Interviewer: A tyrosine sits on a helix in the middle of this site, with valines and a histidine nearby. The target is an N-acetyltransferase domain-containing protein from Actinomycetes, and the binder is a nanobody, numbered sequentially along its chain.

Target: MAADVTGREEPALHGGRRGREARRVLRGGAGGGTLIGTATLWGIDTHNRSAHIGIELLPSARGKGYGTDVVGTLCHYGFVVRSLQRLQIETLADNAAMLGSAERNGFVREGVLRSSAWVLGEFLDEVLLGLLVKDWKPDA

Starting nanobody: QVQLQESGGGLVQAGGSLRLSCVASGRSISGNFNVWFRQAPGKERKFVAAILRSLEFEAESVKGRFTISRDNAKNTVHLQMNSLKPEDTAVYYCHSTDSSGSKSYWGKGTQVTVSS

How do they meet?

Designer: The structures are models, so every effect on binding is a prediction too. The nanobody's F33 and F37 rest against that tyrosine, the target's Y77. CDR2 lies along the same helix and pairs backbones with the target strand at V25 and R27. Each variant is compared with the baseline, the best design so far.

Interviewer: What does S104W do in CDR3?

Designer: It is predicted to diminish binding sharply. Serine only grazes the target's V80, while tryptophan packs against it, so the contacts leave the loss unexplained.

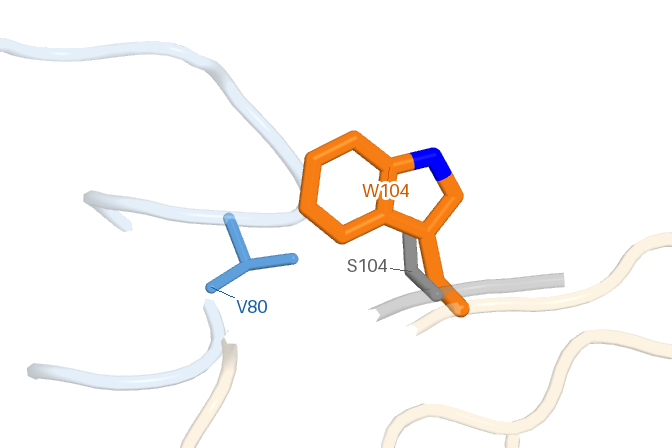
S104W beside the target's V80, with the old side chain gray, the new one orange and target residues blue. Throughout, dashed lines are the polar contacts of just the one model drawn; the text follows the consensus of the predictions, so the two can differ.

Interviewer: And F57W+D98S?

Designer: Predicted binding is much weaker. In CDR2, F57 lies against the target's R24, L26 and T73, while D98 in CDR3 skims its H76. The variant has no reliable placement. Tryptophan may be too bulky, but either substitution could be responsible.

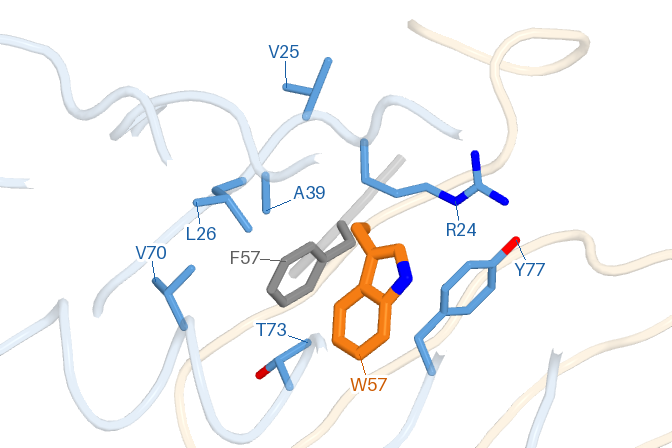
F57W with the target's R24, L26, T73 and Y77.

Interviewer: What about S100K in CDR3?

Designer: Predicted binding is essentially unchanged. Both side chains only brush the target's P138 and D139, and lysine forms no salt bridge.

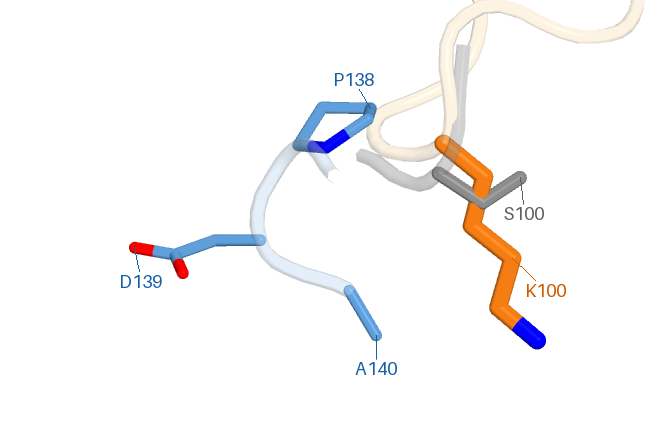
S100K near the target's P138, D139 and A140.

Interviewer: How does S104D fare?

Designer: It is a large predicted loss. Serine's faint touch on the target's V80 gives way to no lasting contact. Since tryptophan also fares badly, the loop may need something small and neutral here.

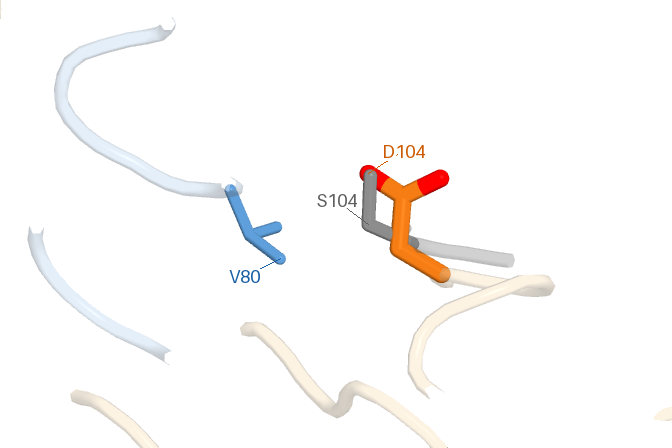
S104D near the target's V80.

Interviewer: Staying in CDR3, what of S99R+G101E?

Designer: That variant is predicted to bind far worse. Arginine leans on the target's P138 and D139, which serine hardly reaches. Glutamate loses glycine's light contacts with the target's V80, W136 and P138. A charge may suit that nonpolar patch poorly, though the two effects can't be separated.

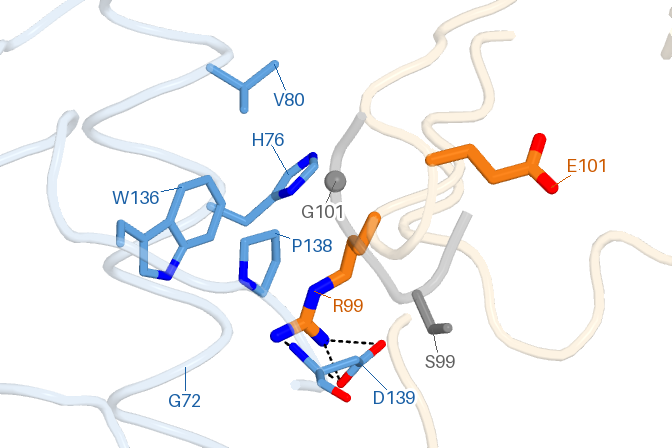
S99R+G101E with the target's V80, W136, P138 and D139.

Interviewer: What happens with R53E in CDR2?

Designer: Predicted binding falls steeply. Arginine forms a salt bridge with the target's D69, and with glutamate the model settles on no convincing arrangement. Repulsion between the two acids is a likely reason.

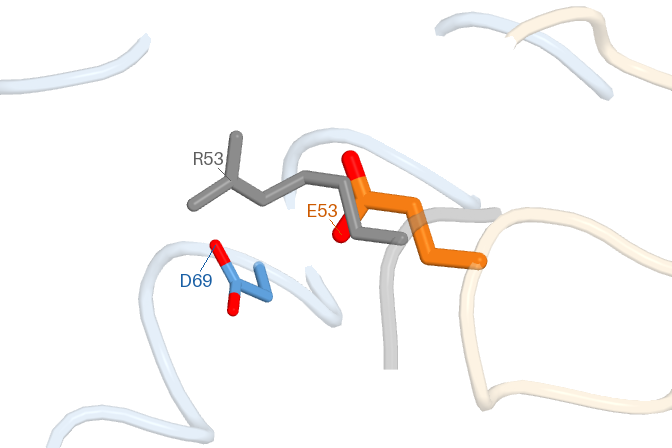
R53E and the target's D69.

Interviewer: And L55V+S99D?

Designer: The pair is predicted to diminish binding. In CDR2, valine keeps leucine's contacts with the target's D69 and V70 but loses Y66. Aspartate makes a backbone hydrogen bond with the target's D139, yet brings like charges together. Shorter reach or repulsion could outweigh that bond and a new one from the nanobody's S54 to the target's D69.

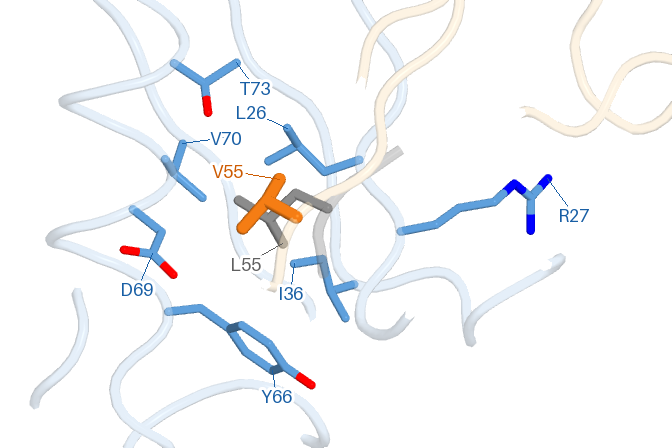
L55V with the target's Y66, D69, V70 and T73.

Interviewer: What does F33K do in CDR1?

Designer: It brings a large predicted loss. Phenylalanine nestles among the target's T73, H76, Y77 and V81, whereas the lysine variant can't be placed with confidence. A flexible, charged chain is probably a poor replacement for the ring.

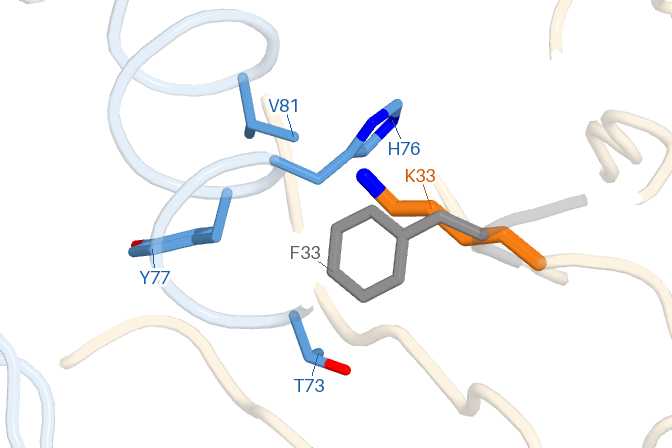
F33K with the target's T73, H76, Y77 and V81.

Interviewer: How about L52T+S99T?

Designer: Predicted binding is far weaker. At 52, in CDR2, threonine touches the target's T73 as leucine does, and position 99 stays peripheral. The nanobody's R53 loses its salt bridge to the target's D69, which takes a hydrogen bond from the nanobody's S54 instead. That suggests CDR2 shifts, without showing which substitution moves it.

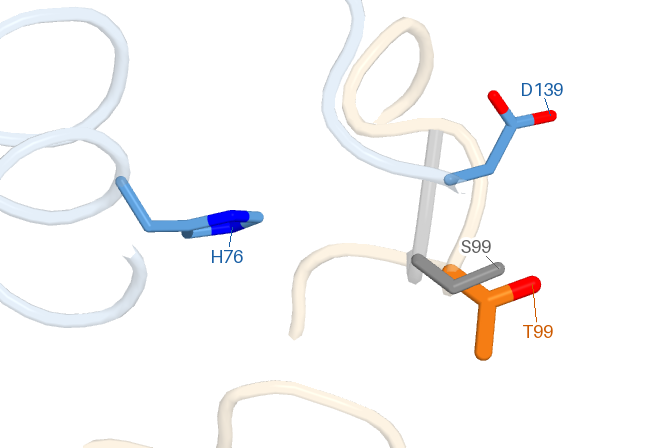
S99T near the target's H76 and D139.

Interviewer: And L55I+E56T, both in CDR2?

Designer: Together they are predicted to boost binding, and they enter the baseline. Isoleucine keeps the target's Y66, D69 and V70 and adds T73. Threonine gives up the target's G32 but retains the backbone hydrogen bond to R27, which needs no particular side chain. The nanobody's F57 gains the target's Y77, while its F33 leaves T73. The fit on the helix may be snugger, but neither substitution can claim the credit alone.

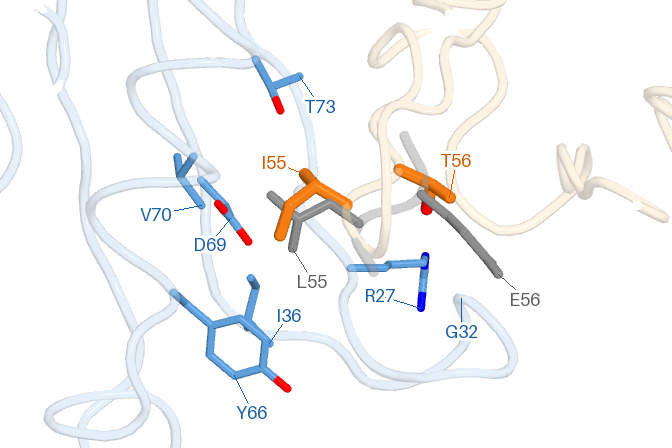
L55I+E56T with the target's R27, G32, Y66, D69, V70 and T73.

Interviewer: What does F57L do on that baseline?

Designer: It gives a large predicted gain and is carried forward. Leucine lets go of the target's R24, keeps L26, T73 and Y77, and reaches L74. The nanobody's F33 also picks up the target's V80. A smaller, branched side chain seems to settle between strand and helix better than a flat ring, which would fit the tryptophan variant's result too.

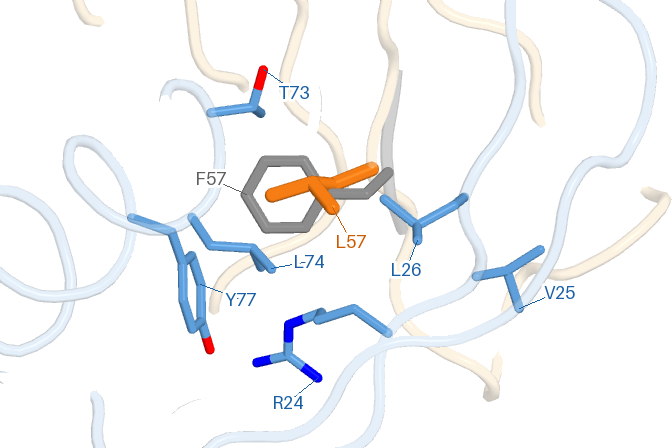
F57L with the target's R24, L26, T73, L74 and Y77.

Interviewer: What about S99I+G101F?

Designer: Predicted binding stays about level, so the baseline stands. Phenylalanine covers the target's F79, V80, V133 and W136, far more than glycine does. Isoleucine rests on the target's D139 but loses the backbone hydrogen bond serine now makes there. The effects may cancel, or this edge may contribute little.

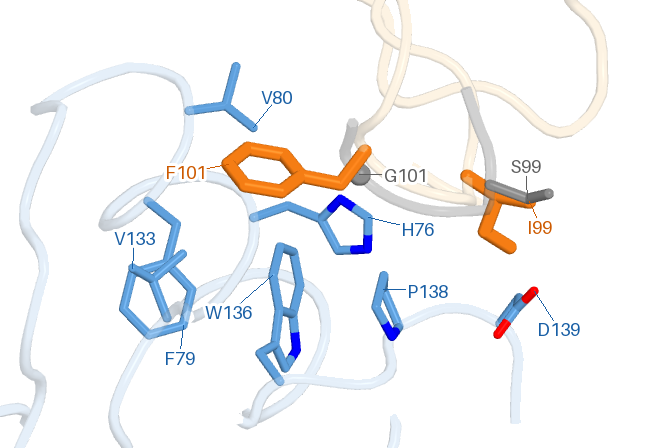
S99I+G101F with the target's F79, V80, V133, W136 and D139.

Interviewer: And L52T alone?

Designer: It is predicted to bind much worse. Leucine now spans the target's T73 and H76, while threonine holds only T73. Despite a few new CDR2 contacts, the nanobody's L57 loses the target's L74 and Y77, and its F33 loses V80. Leucine probably seats the whole patch, so L52T could account for the earlier pair's loss as well.

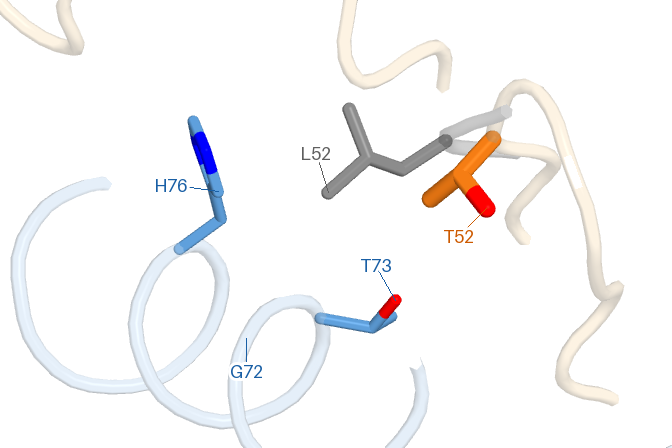
L52T with the target's G72, T73 and H76.

Interviewer: What comes of I55G+S104K?

Designer: A large predicted loss, with no dependable model of the complex. Glycine removes the side chain covering the target's D69, V70 and T73. S104 has no stable contact, yet earlier substitutions there are costly, so either could be to blame.

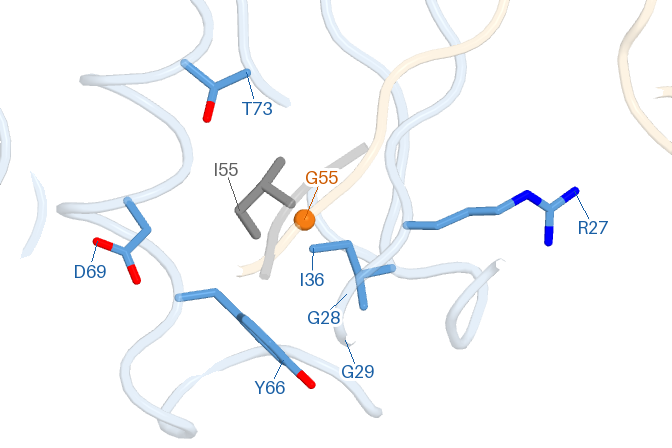
I55G, laid onto the baseline's pose, with the target's Y66, D69 and T73.

Interviewer: How does F33D fare?

Designer: It is predicted to diminish binding greatly. The ring now touches the target's H76, Y77, V80 and V81, and with aspartate the binding position is uncertain. Burying a charge there is probably expensive.

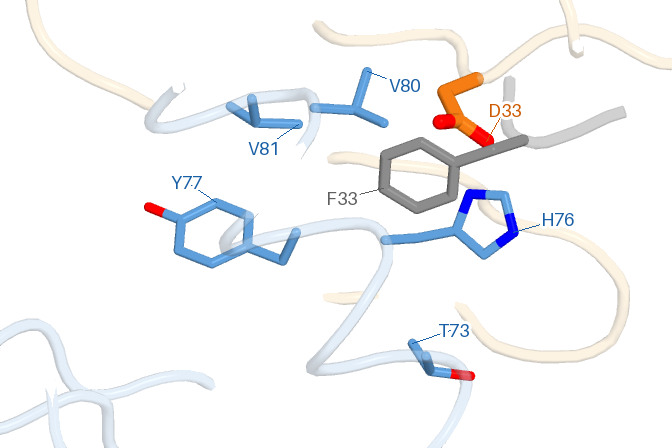
F33D with the target's H76, Y77, V80 and V81.

Interviewer: And F33Q?

Designer: Predicted binding is again much weaker. Glutamine hydrogen-bonds to the target's T73 and keeps H76, but loses Y77, V80 and V81, and neighboring contacts rearrange. Even an uncharged polar group falls short, suggesting that the ring's nonpolar surface is what counts.

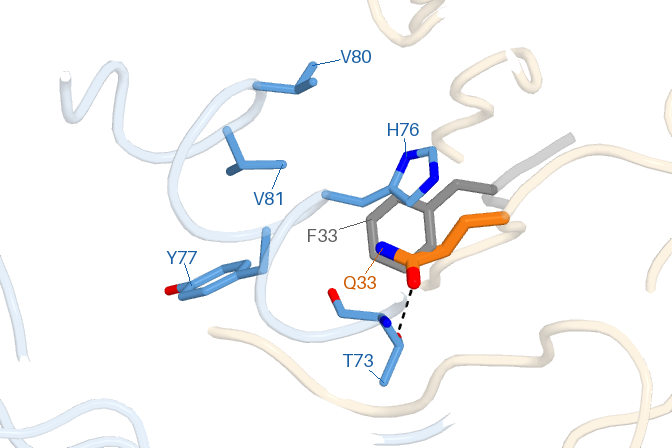
F33Q with the target's T73, H76, Y77, V80 and V81.

Interviewer: Which design comes out best overall?

Designer: The one carrying L55I+E56T+F57L. It is predicted to bind far better than the start, with a confidently modeled interface.

Its sequence is: QVQLQESGGGLVQAGGSLRLSCVASGRSISGNFNVWFRQAPGKERKFVAAILRSITLEAESVKGRFTISRDNAKNTVHLQMNSLKPEDTAVYYCHSTDSSGSKSYWGKGTQVTVSS

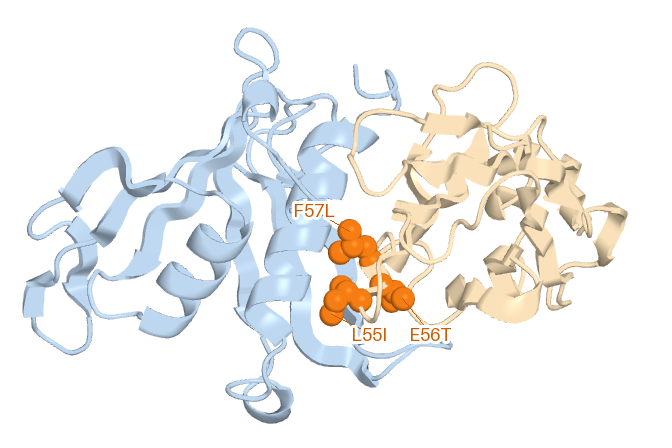
The final complex, with the target pale blue, the nanobody pale orange and side chains that differ from the start as orange spheres.

Interviewer: So what does this target want from a binder?

Designer: The predictions favor nonpolar side chains fitted to its helix: phenylalanine at nanobody position 33, leucines at 52 and 57, and isoleucine at 55, tested only alongside T56. The framework's F37 and F47 complete that patch. Backbone bonds from the nanobody's T56 and E58 hold the target strand, and its E58 and E60 form salt bridges with the target's R27 and R23, though neither glutamate is varied. Arginine is favored over glutamate at 53, near the target's D69, although that salt bridge is absent from the final model.

The predictions argue against polar or charged residues at 33, threonine at 52, aromatic bulk at 57, and bulk or charge at 104. Extra CDR3 contacts bring no predicted gain in these variants, so fit along the helix appears to matter more than added surface.